User: My target is a bacterial MIP18 family-like domain-containing protein: MVAEKEVWEALKQVIDPELGVNIVDLGLVYEVHCTPEGRVQVKMTMTTPACPLSRYLTDAVEAALWRLDGVSAVDVQLVWDPPWHAGMMTEEAKRALGWIR

The starting design is a 91-residue minibinder: REEMLREFDRRFERLAESAPGDLRRFIRRIRRRLKRELRKGLRDYRDQNRLMRSIDREIREFLGDRMERYYPHYLGLHTIVLNRILWYFAQ

This is the structural model for those sequences.
């Protein structure tokens, strides 16, 4: 059995290589669901539909989730609705990008 | 604000200087296009996505068969353009 908190923490270790910020603080992770059987389901998006590294990023997410104890299956779904926008970022993400102090 | 604009210009120039002649000129052309488009203004994320797709297409068309050889320049240029557009909306 995998705790949802552990999934979110693992996802926070995955860095978007274009922005250099973890995908959770960027607001790219829309949904996390864990079943009692250890299936982890993640719905996530990209900062733009023209992202050349989407496969790299989804592969990194899958690898991070498979390292968790109790995982029996990983399902990462790339979604485009709602469309991502910069307002979905945390203040820490904006600070890391140098947009704010 | 003006410090960030200078930083974006420096990023473009560093990438351009790392590139051979025609690619260097192309990178500088993309910078000019991006300045023009942002001066016109972007209303929302749909305009953002349209501009990103359009610039991405222009880069892919320019590189053509050379994409594999210059893939690091493609990624660098895409990254700078994306960051610049996102910063526009953060204002």
């Amino acid at each position: 059995m995998v705790a949802e908190k552990e999934v979110w923490e693992a996802l926070k270790q995955v860095i978007d290589p274009e922005l250099g910020v973890n995908i959770v603080d960027l607001g790219l992770v829309y949904e996390v669901h864990c079943t009692p059987e250890g299936r982890v389901q993640v719905k996530m998006t990209m900062t733009t539909p023209a992202c050349p590294l989407s496969r790299y990023l989804t592969d990194a997410v899958e690898a991070a989730l498979w390292r968790l104890d109790g995982v029996s299956a990983v399902d990462v779904q790339l979604v485009w609705d709602p469309p991502w926008h910069a307002g979905m970022m945390t203040e820490e993400a904006k600070r890391a990008l140098g947009w704010i102090r | 604000r003006e410090e960030m604009l200078r930083e974006f210009d420096r990023r473009f120039e560093r990438l351009a200087e790392s590139a051979p002649g025609d690619l260097r000129r192309f990178i500088r052309r993309i910078r000019r296009r991006l300045k023009r488009e942002l001066r016109k203004g972007l209303r929302d994320y749909r305009d953002q996505n349209r501009l990103m797709r359009s610039i991405d297409r222009e880069i892919r068309e320019f590189l053509g068969d050379r994409m594999e050889r210059y893939y690091p320049h493609y990624l660098g240029l895409h990254t700078i353009v994306l960051n610049r557009i996102l910063w526009y909306f953060a204002q």

How does it sit on the target?

Expert: Its third and fourth helices lie mostly against target loops. Helix 3 meets the target's Thr48, Pro49, Ala50 and Pro83, while helix 4 hydrogen-bonds to target Glu18 and covers nonpolar residues including Leu19, Pro52 and Trp99. All structures and binding outcomes here are computed, with no experiments behind them.

User: In helix 4, Arg84 has no steady target contact, while Leu86 touches target Leu19, Trp84 and Trp99. What's the likely effect of Arg84Met with Leu86Ile?

Expert: Likely a gain in binding, so this becomes the working design. Met84 makes no steady contact either, and Ile86 keeps the same partners. Isoleucine's branching may suit that hydrophobic patch, but the contacts don't explain the gain.

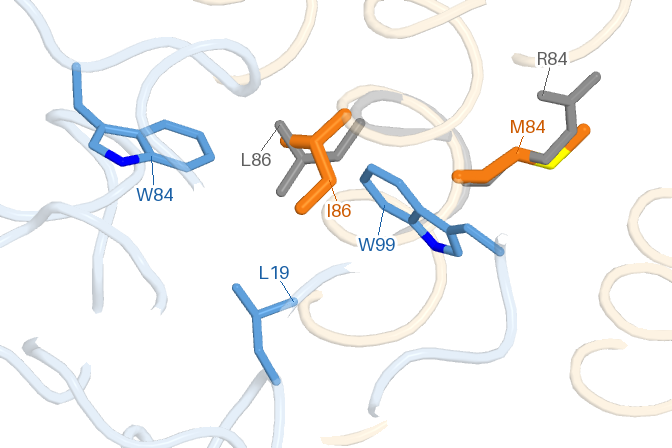
Leu86Ile and Arg84Met, with old side chains gray, new ones orange, and target Leu19, Trp84 and Trp99 blue. In every panel, a dashed line is a polar contact in that particular model; only those that persist from model to model count as bonds in the text.

User: Binder Asn49, in helix 3, rests on target Pro49, and Trp87 on target Trp99. What's the binding verdict on Asn49Met with Trp87Tyr?

Expert: Unfavorable: much weaker predicted binding. The variant has no reliable placement. Tyrosine's smaller ring may cover the target tryptophan less well, though either substitution could be responsible.

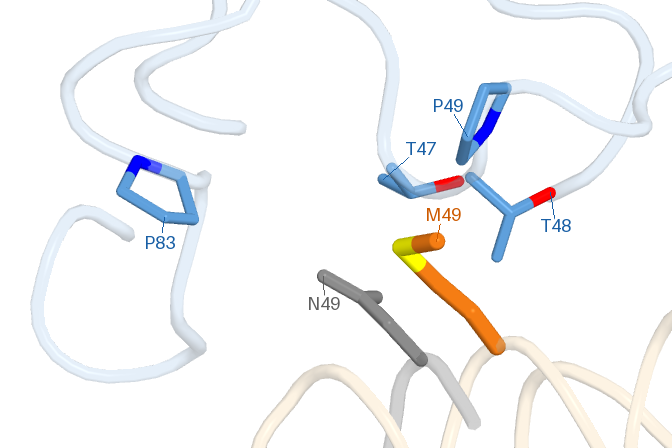
Asn49Met beside target Thr47, Thr48, Pro49 and Pro83.

User: Binder Asn83 hydrogen-bonds to the backbone of target Glu18. Is Asn83Tyr, together with Asn49Asp at the target Pro49 contact, neutral for binding?

Expert: No, it's predicted to be highly detrimental, and the binding mode is uncertain. A bulky ring may disrupt the backbone bond, or aspartate's charge may be costly to bury.

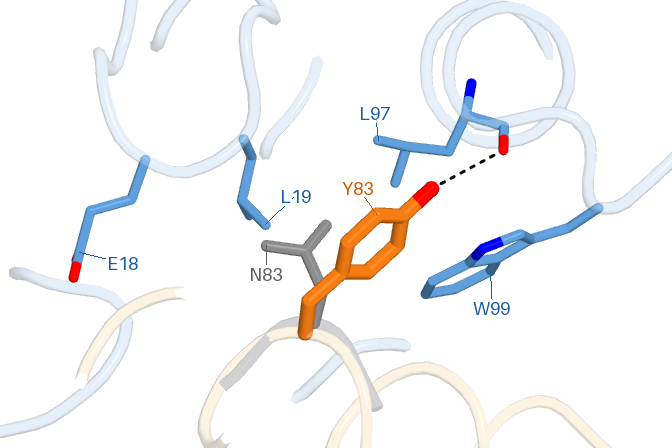
Asn83Tyr with target Glu18, Leu19, Leu97 and Trp99.

User: Binder His78 hydrogen-bonds to the target's Glu18 and Ala50 backbone and touches its Pro52. With His78Glu, plus Asn49Val beside target Pro49, does the binder attach better?

Expert: No, it's expected to attach far less well, with no dependable pose. Glutamate would put a negative charge near target Glu18, so repulsion is plausible, although the valine may contribute.

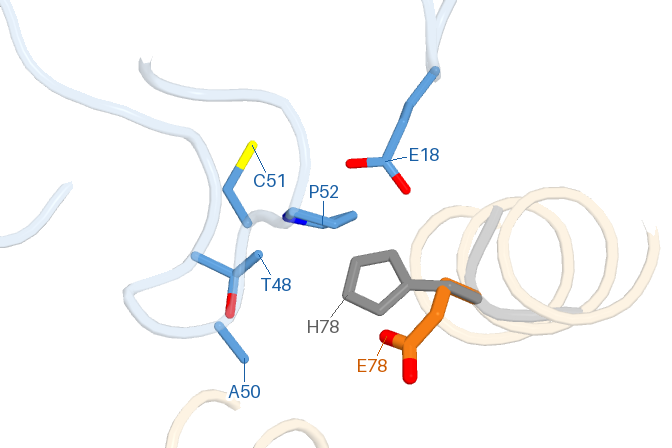
His78Glu, laid onto the working design's pose, near target Glu18, Ala50 and Pro52.

User: Binder Leu82 lies against target Glu18 and Thr48, and Ile86 against target Leu19, Trp84 and Trp99. Does Leu82Phe with Ile86Met make a stronger or weaker binder than the working design?

Expert: A far weaker one, by prediction. No convincing arrangement emerges; perhaps the larger ring or the longer methionine crowds the interface.

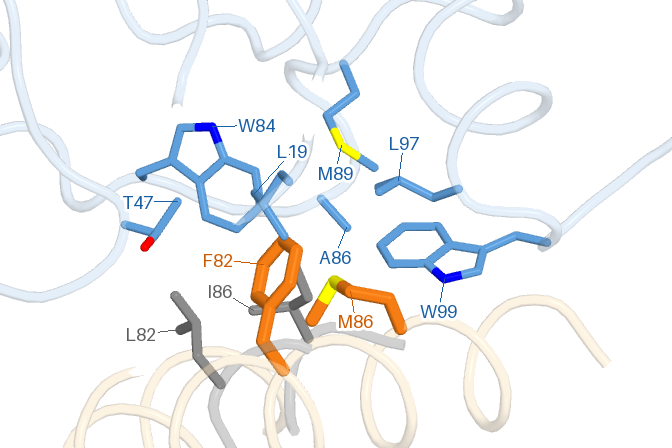
Ile86Met and Leu82Phe with target Leu19, Thr47, Trp84 and Trp99.

User: Binder Tyr74 touches target Pro52. Does a variant with Tyr74Phe, plus Ile86Leu at the target's Leu19, Trp84 and Trp99 patch, lose affinity?

Expert: Yes, predicted affinity is lost. Both residues keep their partners, so the contacts offer no explanation. A preference for isoleucine would fit the earlier gain, but the missing tyrosine hydroxyl could also matter.

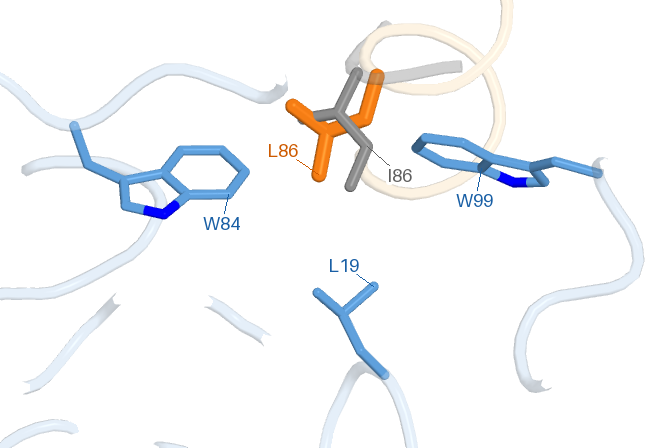
Ile86Leu among target Leu19, Trp84 and Trp99.

User: Binder Asn49 still touches target Pro49, and Asn83 bonds to the target's Glu18 backbone. What's the likely effect of Asn49His with Asn83Arg?

Expert: Likely a gain in binding, and both join the working design. His49 keeps the proline contact and hydrogen-bonds to the backbone of target Trp84. Arg83 bonds to the backbones of target Glu18 and Leu19 and leans on that leucine, while binder Tyr45 picks up target His85. Both new side chains probably help by reaching more backbone groups.

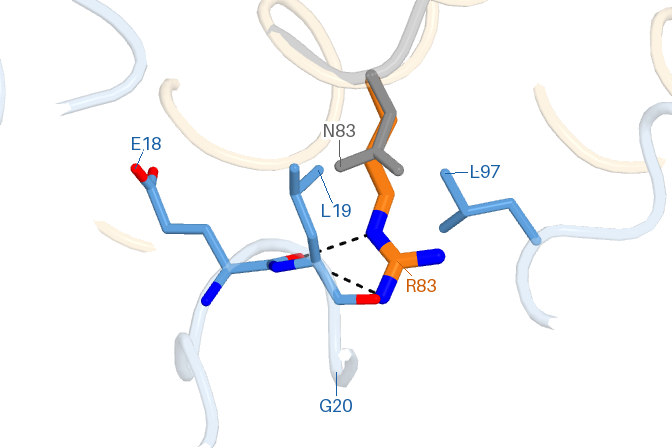
Asn83Arg with target Glu18, Leu19, Gly20 and Leu97.

User: Binder His78 engages target Glu18, Ala50 and Pro52, while Val81 has no steady partner. What's the verdict on His78Tyr with Val81Ser?

Expert: Unfavorable: much weaker computed binding, without a trustworthy pose. Tyrosine probably cannot reproduce histidine's hydrogen-bond geometry, and serine might also unsettle the binder's fold.

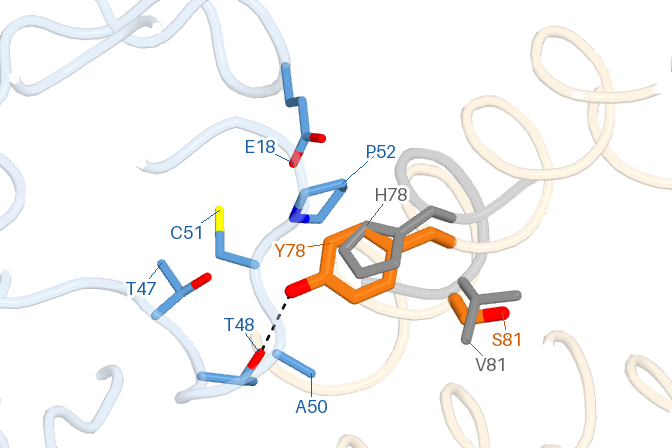
His78Tyr and Val81Ser with target Glu18, Thr48, Ala50 and Pro52.

User: Binder Arg53, in helix 3, makes no lasting contact, and Leu75 touches target Pro52 and Leu53. Is Arg53Glu with Leu75Met neutral?

Expert: No, it's predicted to be beneficial, and both are carried forward. Glu53 settles against target Pro49, while Met75 keeps leucine's partners and also reaches target Glu18. Added packing at either site could explain the gain.

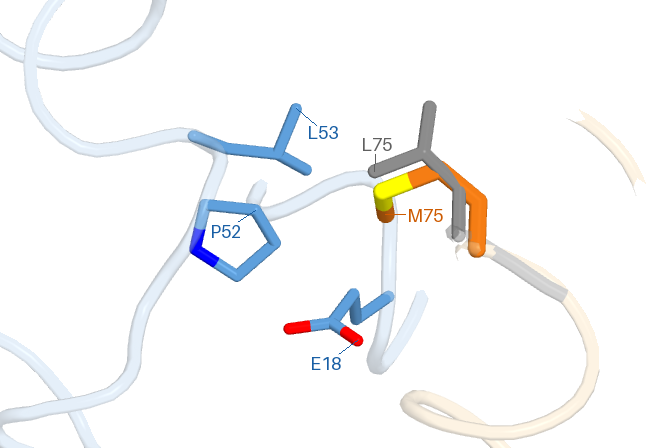
Leu75Met beside target Glu18, Pro52 and Leu53.

User: Binder Met4, in helix 1, grazes target Leu97, Gly98 and Trp99, and Tyr74 rests on target Pro52. After Met4Ile and Tyr74Val, does the binder attach better?

Expert: No, it attaches far less well in the model. Ile4 only brushes target Gly98, and Val74 has no steady contact. Binder Leu82 trades target Thr48 for Leu19, and binder His78 and Thr79 lose hydrogen bonding. Valine may be too short to support helix 4 against the proline.

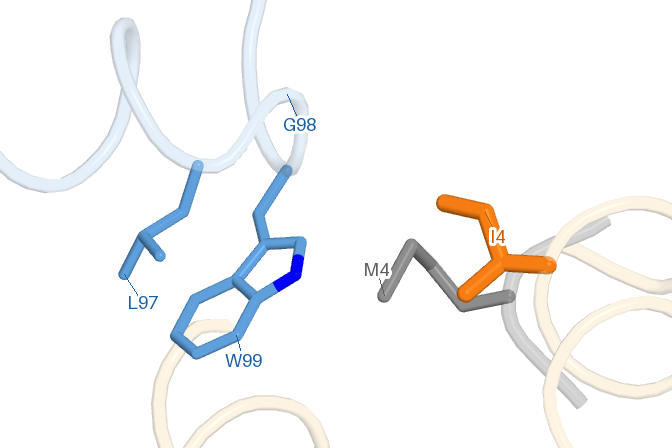
Met4Ile with target Leu97, Gly98 and Trp99.

User: Binder Tyr45 touches target Pro83 and His85, and Arg83 bonds to the target's Glu18 and Leu19 backbones. Is the variant with Tyr45Phe and Arg83Leu stronger or weaker?

Expert: Weaker, as modelled. Phe45 keeps its partners and Leu83 still touches target Leu19, but binder Leu82 leaves target Glu18. Leucine's side chain cannot make arginine's hydrogen bonds, the likeliest cost.

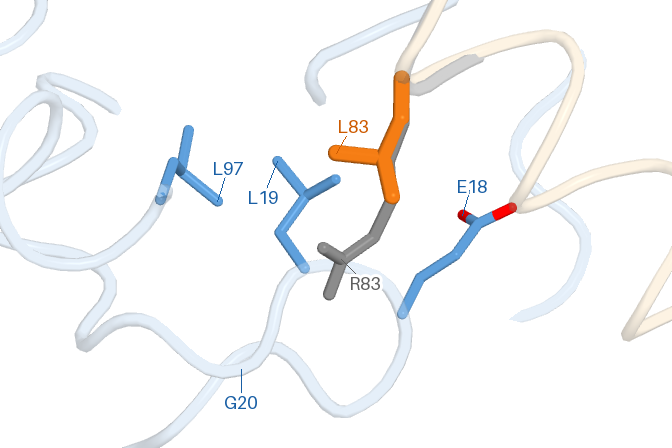
Arg83Leu near target Glu18, Leu19 and Gly20.

User: Binder Asp56 sits against target Ala50. Does Asp56Met, with Arg83Asn at the target's Glu18 and Leu19 backbones, lose affinity?

Expert: Yes, predicted affinity falls sharply. Met56 has no steady partner, and Asn83 bonds to target Leu97 and Trp99 instead. Despite new packing by binder Met4 and His78, the binder's His49 loses its hydrogen bond and its Met52 and Tyr74 lose packing, suggesting a shifted interface.

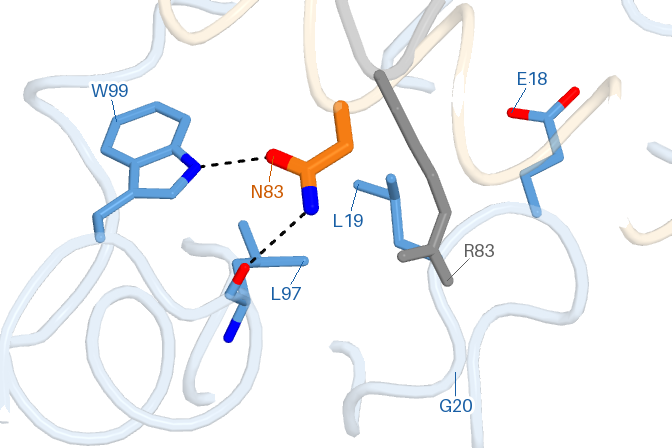
Arg83Asn with target Glu18, Leu19, Leu97 and Trp99.

User: Binder His78 and Thr79 both hydrogen-bond to target Glu18. What's the likely effect of His78Val with Thr79Tyr?

Expert: Likely a large loss in binding, with the placement unresolved. Valine's side chain cannot hydrogen-bond and tyrosine is much bulkier than threonine, so the target's carboxylate probably loses its partners.

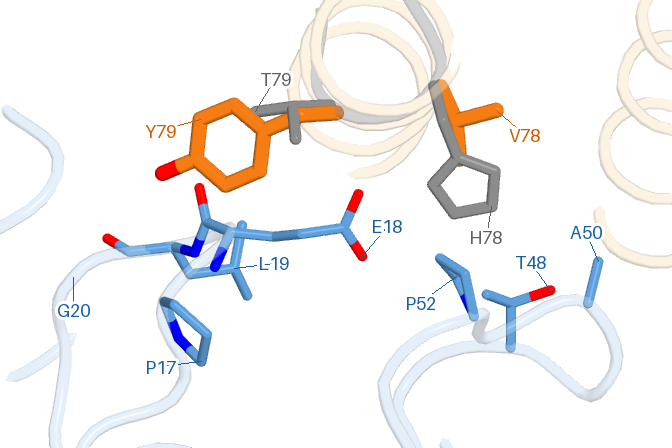
Thr79Tyr and His78Val, laid onto the working design's pose, near target Glu18, Ala50 and Pro52.

User: Binder Gln48 skims target Thr47, Trp84 and Ala86, while Arg83 bonds to the target's Glu18 and Leu19. What's the verdict on Gln48Met with Arg83Lys?

Expert: Unfavorable: much weaker predicted binding. Met48 nestles against target Trp84, and Lys83 touches target Leu19 without the backbone bonds. Positive charge alone seems not to replace arginine's broad array of donors, though methionine may share the blame.

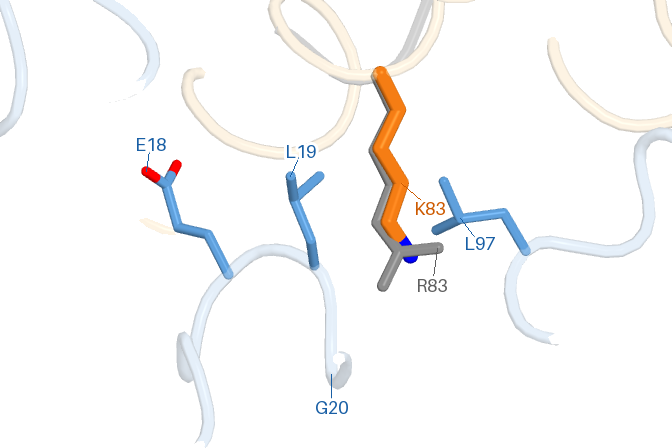
Arg83Lys beside target Glu18, Leu19 and Gly20.

User: Binder Glu53 touches target Pro49, and Leu82 touches target Glu18 and Thr48. Is Glu53Asp with Leu82Val neutral?

Expert: No, it's computed to be strongly detrimental. Both shorter side chains make only glancing contact. Binder Ile86 gains target Thr47, but the binder's Met75 leaves target Glu18, and binder His78 and Thr79 lose hydrogen bonding. Reach appears to matter even when the chemistry is conserved.

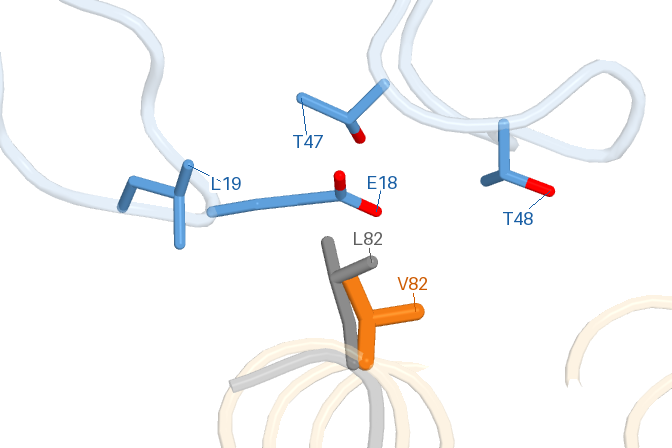
Leu82Val with target Glu18, Leu19, Thr47 and Thr48.

User: Leu42, in a binder loop, has no steady contact, and Tyr71, in helix 4, just brushes target Pro52 and Leu53. After Leu42Arg and Tyr71Trp, does the binder attach better?

Expert: Yes, it's predicted to attach better, and both are kept. Arg42 has no steady contact either, while Trp71 lies against target Pro52. The larger ring plausibly covers the proline better, although its effect isn't isolated.

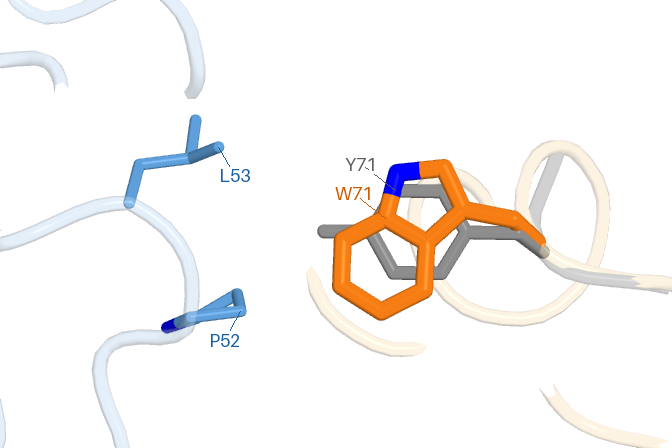
Tyr71Trp beside target Pro52 and Leu53.

User: Which design is best overall?

Expert: The one carrying Leu42Arg, Asn49His, Arg53Glu, Tyr71Trp, Leu75Met, Asn83Arg, Arg84Met and Leu86Ile, predicted to bind far better than the start: REEMLREFDRRFERLAESAPGDLRRFIRRIRRRLKRELRKGRRDYRDQHRLMESIDREIREFLGDRMERYWPHYMGLHTIVLRMIIWYFAQ

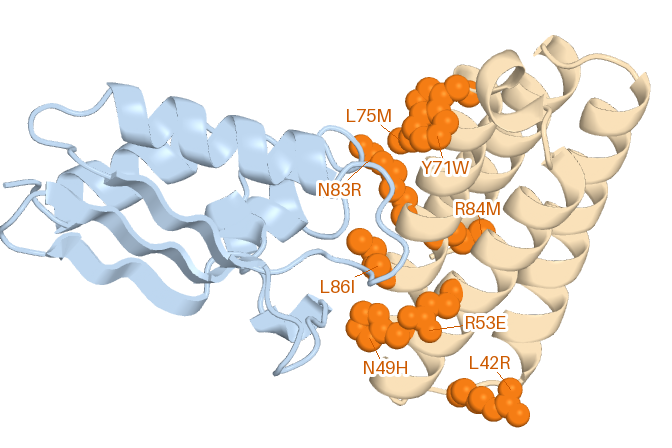
The final complex, with the target pale blue, the binder pale orange and the substituted side chains as orange spheres.

User: What does this target want from a binder?

Expert: The predictions favor hydrogen-bond donors around the target's Glu18 and Leu19 loop, supplied by binder His78, Thr79 and Arg83, with His49 reaching the target's Trp84 backbone.

They also favor well-sized packing groups. Binder Trp71, Tyr74 and Met75 surround target Pro52, and Leu82 fits against target Glu18 and Thr48. The binder's nonpolar Ile86, Trp87 and Ala90 cover target Trp99, while Tyr45, Met52, Glu53 and Asp56 seat helix 3.

Because substitutions come in pairs, individual preferences remain inferences. Still, the predictions argue against replacing the donors at binder positions 78, 79 and 83, placing negative charge beside target Glu18, shortening binder residues 53 or 74, and making residue 82 either bulkier or smaller than leucine.